# Reading an antibody interface with an iron-only hydrogenase system regulator

The starting design is an antibody Fv: VH: EVQLVQSGAEVKKPGASVKVSCKASGYSSNIRFPHWVRQAPGQGLEWIGGINRVRDLTKYRQKFQGRVTMTADTSTSTVYMELSSLRSEDTAVYYCARAYPIGGDSEGRHLLYVWGQGTLVTVSS VL: DVQVTQSPSSLSASVGDRVTITCRSSQSLVDSDGFNLLSWYLHKPGKAPQLLIYEASMRASGVPDRFSGSGSGTDFTLTISSLQPEDFATYYCMQPGYGPYTFGQGTKVEIK

Its target is the iron-only hydrogenase system regulator from Eubacteriales: MENSVGGVVIVVENREKLAPRVNAILTEYGDLIVGRVGLPYREKNKYVITIVVDGDPDQVGAMVAKLEALGEIQVKVALSGMCNN

Here is the predicted structure of the unmutated complex.
Amino acid sequence: MENSVGGVVIVVENREKLAPRVNAILTEYGDLIVGRVGLPYREKNKYVITIVVDGDPDQVGAMVAKLEALGEIQVKVALSGMCNN
Amino acid sequence: EVQLVQSGAEVKKPGASVKVSCKASGYSSNIRFPHWVRQAPGQGLEWIGGINRVRDLTKYRQKFQGRVTMTADTSTSTVYMELSSLRSEDTAVYYCARAYPIGGDSEGRHLLYVWGQGTLVTVSS
Amino acid sequence: DVQVTQSPSSLSASVGDRVTITCRSSQSLVDSDGFNLLSWYLHKPGKAPQLLIYEASMRASGVPDRFSGSGSGTDFTLTISSLQPEDFATYYCMQPGYGPYTFGQGTKVEIK
């Protein structure tokens, strides 16, 4: 139907505190996630997760909203068809 | 709410093949990461293999290599497992499971979070 | 292959009992992100297996509070704080992180 394919980059400032909460949200929306790469960037005390999503844009938006609500997390989204000129 | 509905029980003779189907129902119809697990009588659960349909990658447990083929039909939201050259020890309940990628490495690390009801395959002479 | 071994293989318990099941892995199940890749499943004959716990300690959606998971590295525990009639089942740990997915041999929890 109108599924979108794209990427979501999640930068976690306090990995020990927030990574379990991030993982719980990602698991809740597991049907959207078609790929995942995480990088614990220990020198900067950051955790960078990149996920590839394919699903309902409203559901992607709901997941992102929950992630942003955690605080101390930056989320950037790039979905196919969202970057028209 | 995602449910997986599997095909019915099968009785086979040694040397035959069986093809078990697993169909997603409800609003989420795409099984991107199907896995198959079996349980022989009196035994525990044993992973058979899984498909990453996004990357077109399939992995089988070594003992099944050469006898198992896992496929998917997007148009019917159905995935299949075919096991050939059946033996009596292949008598088991076969489960499909739906998964998604986990961990910091998307390669082959999946959480099996929804399972089908199981399909009994009996191999008897 | 990574082996995961459960203890005990079976136990008898009454409704209301605290039940503890252990799972030991032949190698560490910690991934590069620091998460313990161990899941727990509940299975009743004739039913689909049910995910209870993932990442050693996270309850799956809809799983009651009486179920909890703990442990890290190679040693993991599933605890049922107050056993209910619907909890009489076989429980499996499973690791999806290293080589072929492997299950523990199962722990059957029976009514006393």

The heavy chain sits over target Asp31 and Val34, with CDR-H3 reaching along the strand that carries target Arg36. The light chain meets target Arg15, Asn23, Thr27 and Tyr47. Numbering is sequential along each chain. All structures and binding effects come from computed predictions, not measurements.

## Design 1

Heavy-chain Pro101 in CDR-H3 rests against target Ile33 and Val34. What does Pro101Ile do?

Result: The modelled interaction gets much stronger, and this becomes the current lead. Isoleucine lies along target Val34, Gly35 and Arg36, suggesting that a branched hydrophobic residue follows this strand better than rigid proline.

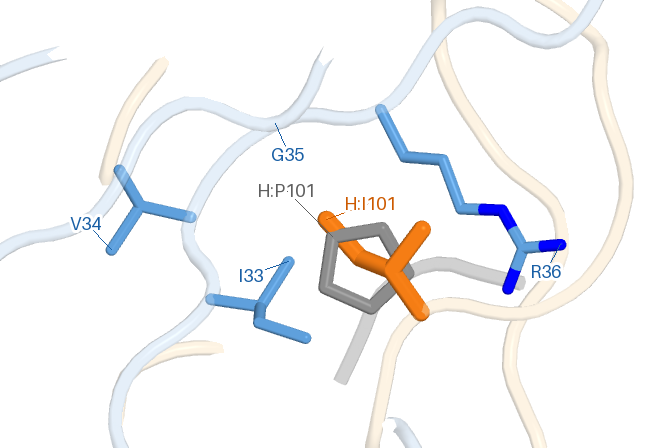
Heavy-chain Pro101Ile, with the old side chain gray, the new one orange and target Ile33 to Arg36 blue. Each close-up shows one of several predicted models, with close polar atoms joined by dashes; only those that persist from model to model count as bonds in the text.

## Design 2

Heavy-chain Val54 touches target Val34, heavy-chain Tyr100 target Gly30 and Asp31, and light-chain Met58 target Pro20. How do Val54Trp, Tyr100His and Met58Asp fare together?

Result: The design is a poorer predicted binder than the current lead. Histidine and aspartate hydrogen-bond to target Thr27 and Asn23 respectively, but light-chain packing on those same residues is lost, which may outweigh the gains.

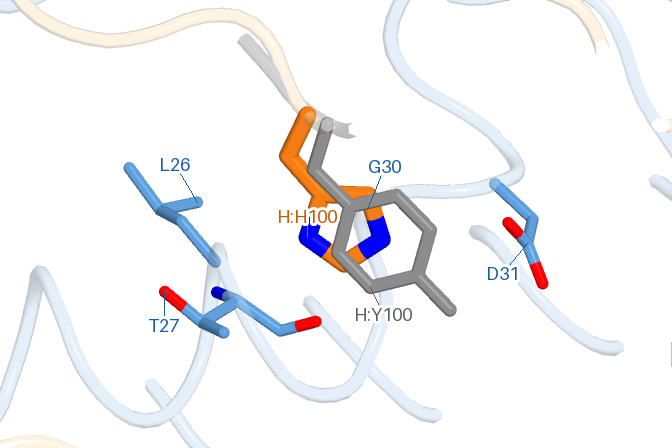
Heavy-chain Tyr100His beside target Thr27, Gly30 and Asp31.

## Design 3

Heavy-chain Tyr27 has no steady contact, heavy-chain Leu111 grazes target Thr27, and light-chain Glu55 hydrogen-bonds to target Asn23. What follows from Tyr27Arg, Leu111Val and Glu55Lys?

Result: Predicted binding is about level, so the current lead stays. Lysine keeps the hydrogen bond, perhaps explaining why it is tolerated near positively charged target Arg36.

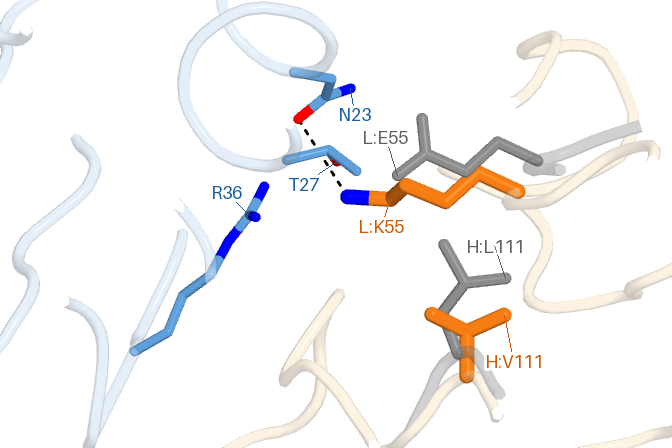
Light-chain Glu55Lys and heavy-chain Leu111Val with target Asn23, Thr27 and Arg36.

## Design 4

Heavy-chain Val54 touches target Val34, and the heavy-chain Gly103 backbone hydrogen-bonds to target Arg36. What happens with Val54Ile and Gly103Gln?

Result: The predicted effect is strongly negative. Isoleucine keeps its contact, but glutamine only brushes the strand, and light-chain Asp33 loses target Gly38 and Tyr47. The loop may need glycine's small size or flexibility.

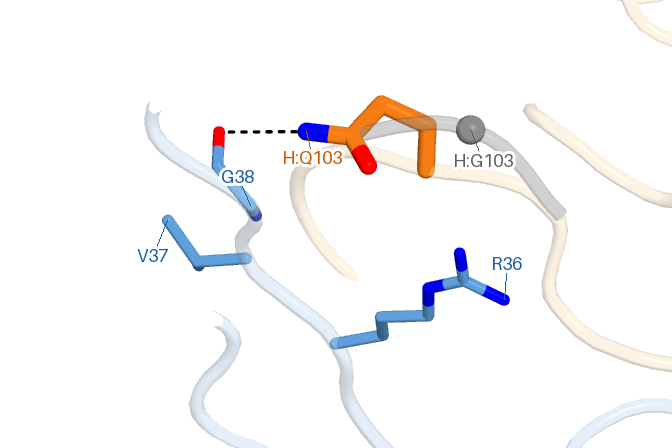
Heavy-chain Gly103Gln near target Arg36 to Gly38.

## Design 5

Heavy-chain Arg32 forms a salt bridge with target Asp54, heavy-chain Ile102 grazes target Arg36, and light-chain Phe35 lies against target Ala19, Asn23 and Tyr47. What do Arg32Lys, Ile102Leu and Phe35Asp do?

Result: The score hardly moves, and none is kept. Lysine loses the salt bridge, while aspartate forms one with target Arg15 and hydrogen-bonds to target Asn23. Gains and losses may cancel.

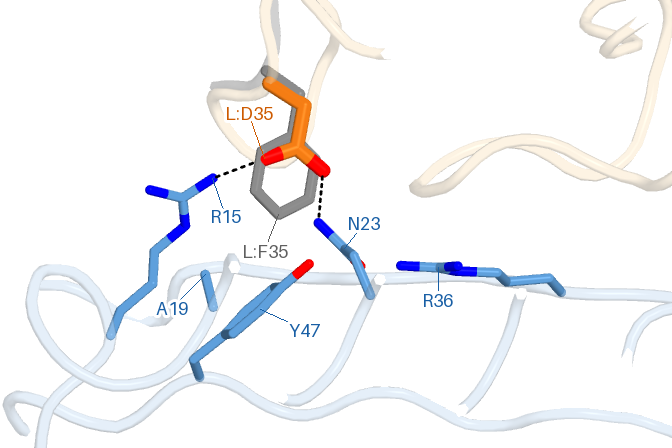
Light-chain Phe35Asp among target Arg15, Asn23 and Tyr47.

## Design 6

Heavy-chain Tyr100 covers target Gly30 and Asp31, and light-chain Phe35 covers target Ala19, Asn23 and Tyr47. How do Tyr100Val and Phe35Lys compare?

Result: Together they are expected to hurt. Valine reaches only target Gly30, and lysine brings positive charge near target Arg36. Lost packing and repulsion could both contribute.

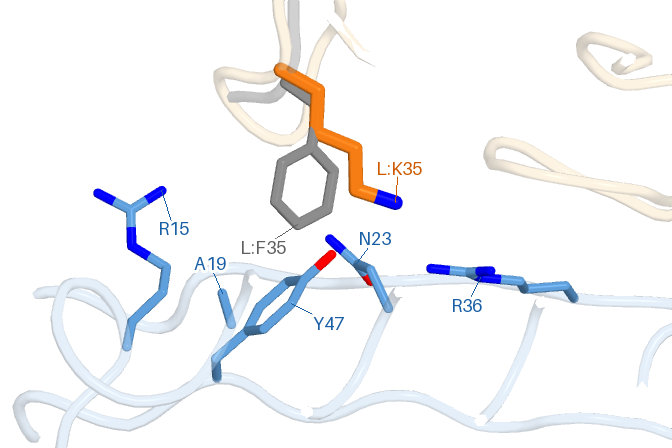
Light-chain Phe35Lys among target Asn23, Arg36 and Tyr47.

## Design 7

Heavy-chain Ile101 lies along target Val34 to Arg36. What does Ile101Phe change?

Result: The modelled interaction gets weaker. The ring keeps those contacts and adds target Ile33, so the contacts do not explain the decline.

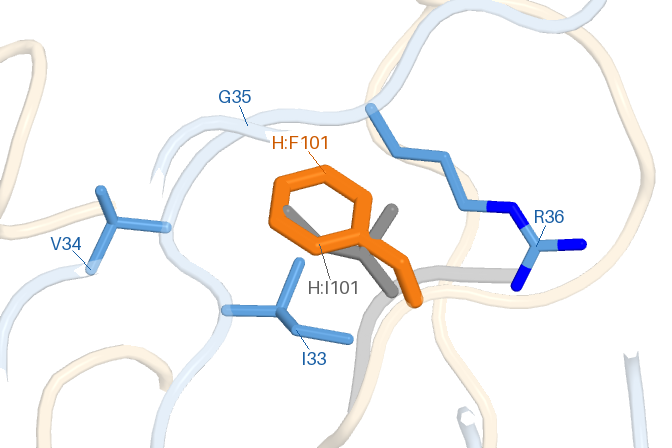
Heavy-chain Ile101Phe along target Ile33 to Arg36.

## Design 8

Heavy-chain Ser28 in CDR-H1 just reaches target Asp31. What is the effect of Ser28Asn?

Result: The predicted effect is roughly neutral, and serine stays. Asparagine makes fuller contact with target Asp31, apparently to little benefit.

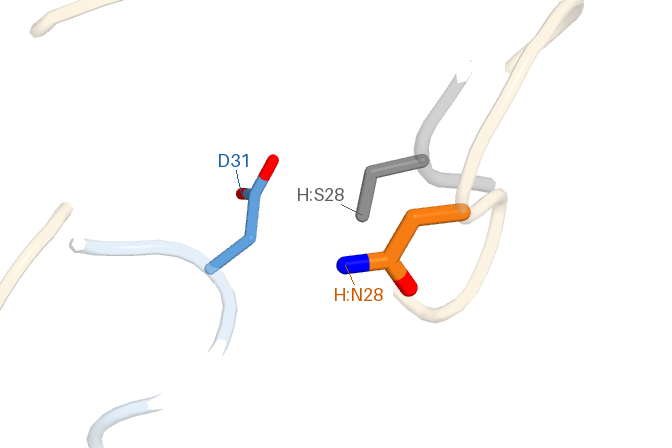
Heavy-chain Ser28Asn beside target Asp31.

## Design 9

Light-chain Tyr54, a framework residue, leans on target Thr27. How does Tyr54Arg fare?

Result: It is inferior by the score. Arginine adds a hydrogen bond to target Thr27, but packing slips elsewhere, at target Asn23 and Asp54. The flat ring may seat the interface better.

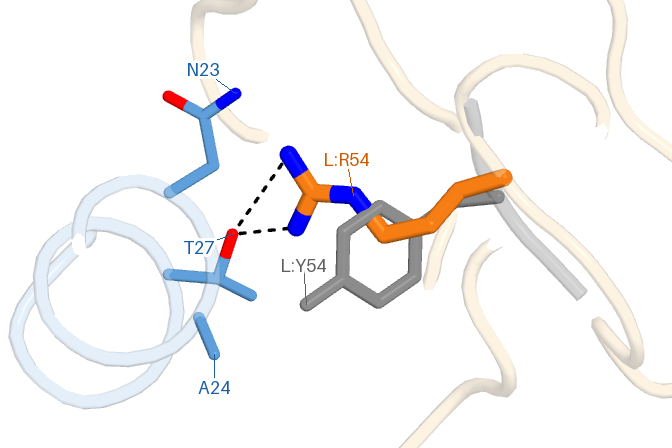
Light-chain Tyr54Arg with target Asn23, Ala24 and Thr27.

## Design 10

Heavy-chain Tyr27 lacks a steady contact, while heavy-chain Gly103 bonds through its backbone to target Arg36. What do Tyr27Arg and Gly103Arg produce?

Result: This is a far poorer predicted binder, with no reliable placement on the target. Tyr27Arg was tolerated in Design 3, so suspicion falls on Gly103Arg, which would put bulk and like charge near target Arg36.

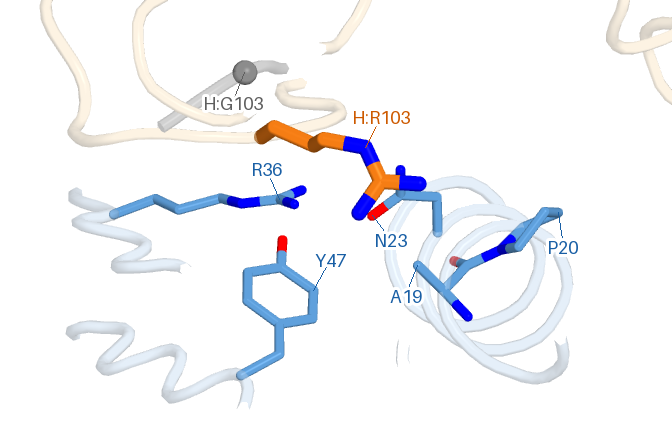
Heavy-chain Gly103Arg, laid onto the earlier design's pose, near target Asn23, Arg36 and Tyr47.

## Design 11

Heavy-chain Ile102 grazes target Arg36, heavy-chain Gly104 shares a backbone hydrogen bond with target Gly38, and light-chain Asp33 in CDR-L1 contacts target Arg15, Gly38 and Tyr47. What comes of Ile102Gln, Gly104Ser and Asp33Glu?

Result: The predicted effect is positive, and all three enter the current lead. Serine and glutamate both hydrogen-bond to the target Gly38 backbone, and glutamate adds a salt bridge with target Arg36. Glutamine has no steady contact. Better anchoring of the strand is plausible, though no single substitution can be credited.

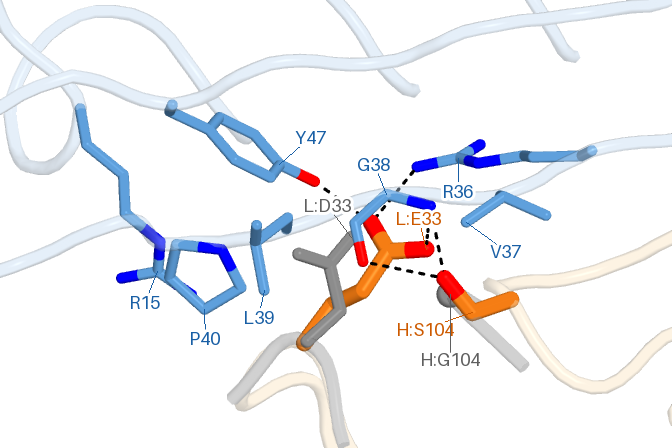
Light-chain Asp33Glu and heavy-chain Gly104Ser around target Arg36, Gly38 and Tyr47.

## Design 12

Light-chain Glu33 now bonds to target Arg15, Arg36, Gly38 and Tyr47. What does the reversal Glu33Asp do?

Result: The modelled interaction is essentially unchanged, and glutamate stays. Aspartate loses the salt bridge and the hydrogen bond to target Gly38, suggesting that the previous gain owes more to the heavy-chain substitutions.

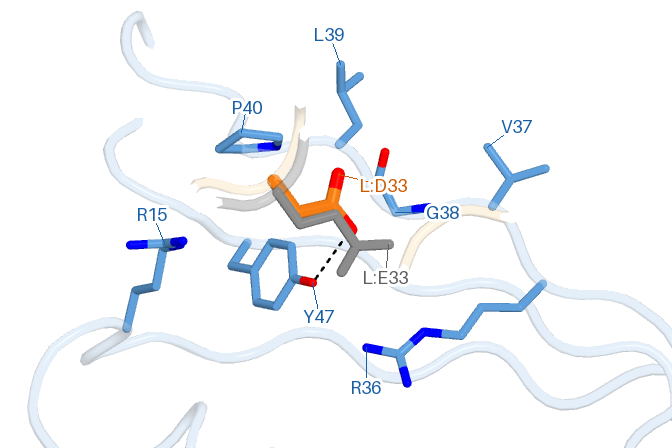
Light-chain Glu33Asp with target Arg36, Gly38 and Tyr47.

## Design 13

Heavy-chain Arg32 engages target Asp31, Val34 and Asp54, heavy-chain Ser104 bonds to target Gly38, and light-chain Met58 touches target Pro20. What about Arg32Phe, Ser104Lys and Met58Trp?

Result: The design is far inferior by the score, and its position on the target is uncertain. Lost polar bonds or added bulk could be responsible.

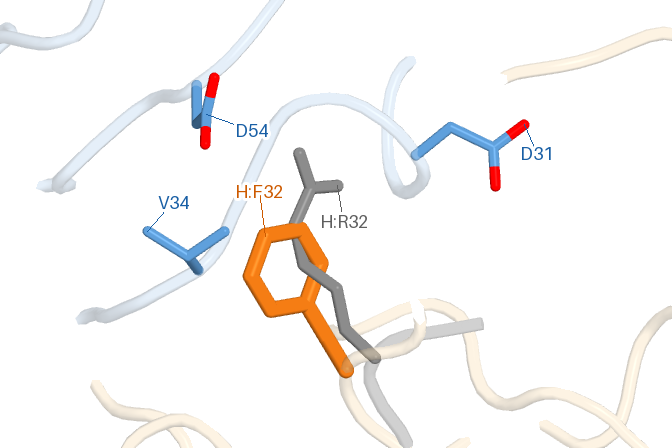
Heavy-chain Arg32Phe, laid onto the earlier design's pose, near target Asp31, Val34 and Asp54.

## Design 14

Heavy-chain Phe33 touches target Val34, light-chain Glu33 pairs with target Arg36, and light-chain Phe35 meets target Ala19, Asn23 and Tyr47. How do Phe33Asn, Glu33Asp and Phe35Asp combine?

Result: Predicted binding weakens. The new aspartates form salt bridges with target Arg36 and Arg15, but asparagine loses target Val34. Both light-chain substitutions were tolerated earlier, making the missing heavy-chain ring the likelier cause.

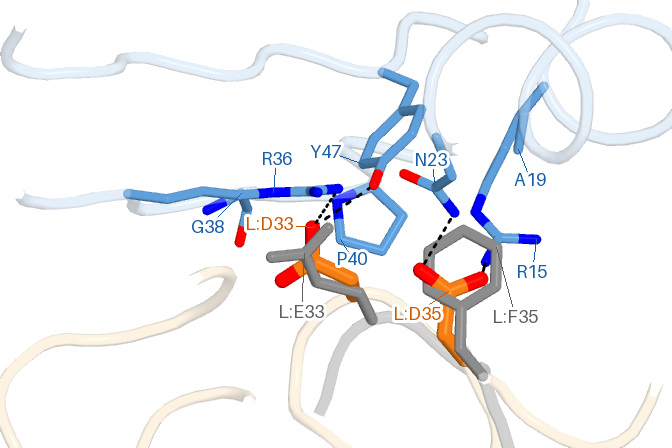
Light-chain Glu33Asp and Phe35Asp with target Arg15, Asn23 and Arg36.

## Design 15

Heavy-chain Arg55 in CDR-H2 has no steady contact, and light-chain Met58 in CDR-L2 rests on target Pro20. What do Arg55Tyr and Met58Leu bring?

Result: They give a better predicted binder, which becomes the current lead. Tyrosine also lacks a steady contact, and leucine only skims target Pro20, Asn23 and Ala24. Heavy-chain Ser28 settles against target Asp31, but the contacts offer no clear explanation.

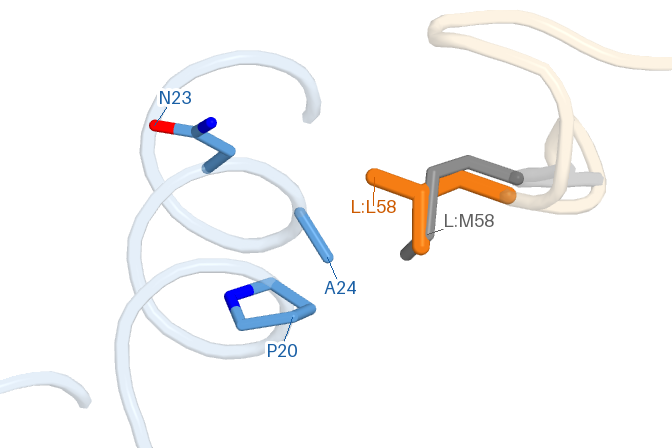
Light-chain Met58Leu near target Pro20, Asn23 and Ala24.

## Design 16

Heavy-chain Phe33 touches target Val34, while heavy-chain Tyr100 covers target Gly30 and hydrogen-bonds to target Asp31. What follows from Phe33Leu and Tyr100Gly?

Result: The pair is expected to hurt greatly. Neither new residue holds a contact, and heavy-chain Ile101 loses target Gly35. The rings probably supply reach that smaller residues lack.

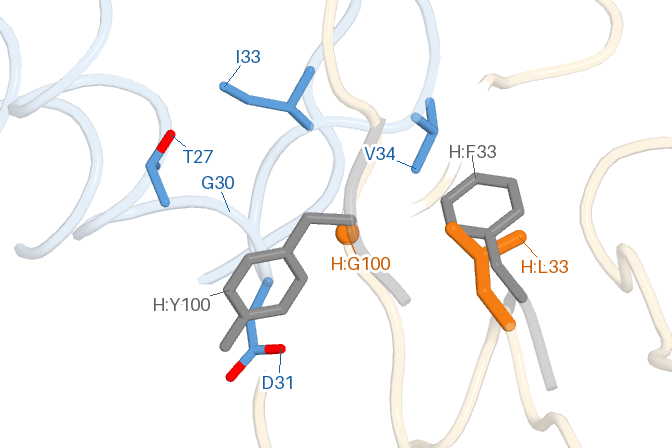
Heavy-chain Tyr100Gly and Phe33Leu with target Gly30, Asp31 and Val34.

## Design 17

Light-chain Phe35 sits against target Ala19, Asn23 and Tyr47. How does Phe35His fare?

Result: The predicted effect is negative. Histidine hydrogen-bonds to target Asn23 but retains packing only with target Tyr47. It may give up nonpolar contact without the compensating salt bridge that aspartate makes here.

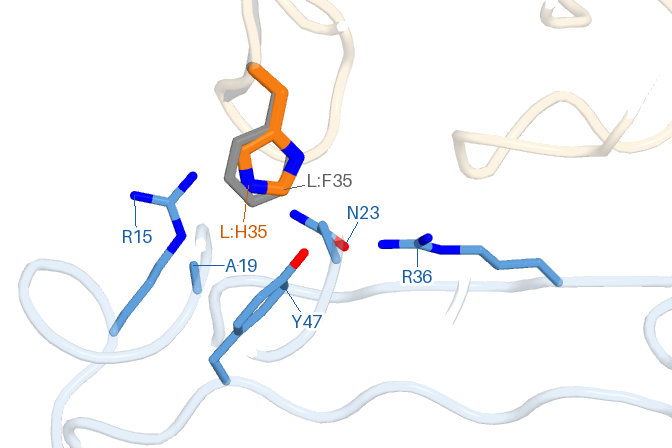
Light-chain Phe35His among target Ala19, Asn23 and Tyr47.

## What this target wants

Design 15 is the best overall, a far better predicted binder than the start. It carries heavy-chain Arg55Tyr, Pro101Ile, Ile102Gln and Gly104Ser, plus light-chain Asp33Glu and Met58Leu.

Its sequence is: VH: EVQLVQSGAEVKKPGASVKVSCKASGYSSNIRFPHWVRQAPGQGLEWIGGINRVYDLTKYRQKFQGRVTMTADTSTSTVYMELSSLRSEDTAVYYCARAYIQGSDSEGRHLLYVWGQGTLVTVSS VL: DVQVTQSPSSLSASVGDRVTITCRSSQSLVDSEGFNLLSWYLHKPGKAPQLLIYEASLRASGVPDRFSGSGSGTDFTLTISSLQPEDFATYYCMQPGYGPYTFGQGTKVEIK

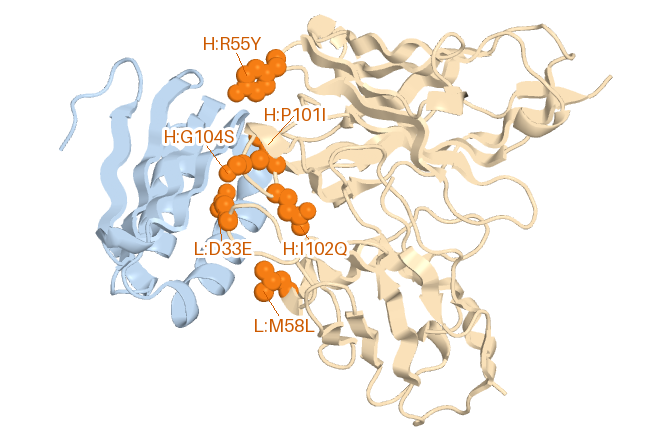
The final complex, with the target pale blue, the binder pale orange and substituted side chains as orange spheres.

Along the target strand from Val34 to Gly38, the predictions favor isoleucine over proline or phenylalanine at heavy-chain 101. Less directly, they favor glycine at heavy-chain 103 and a small hydrogen-bonding residue at heavy-chain 104.

Around that strand, they favor aromatic packing by heavy-chain Phe33 and Tyr100 and light-chain Phe35 and Tyr54, although the heavy-chain evidence comes from combined substitutions. Charges are complementary: heavy-chain Arg32 and Arg98 face target Asp54 and Asp31, and either acidic residue serves at light-chain 33.

The predictions argue against bulk at heavy-chain 103, positive charge at light-chain 35, and trading an interface ring merely for another hydrogen bond.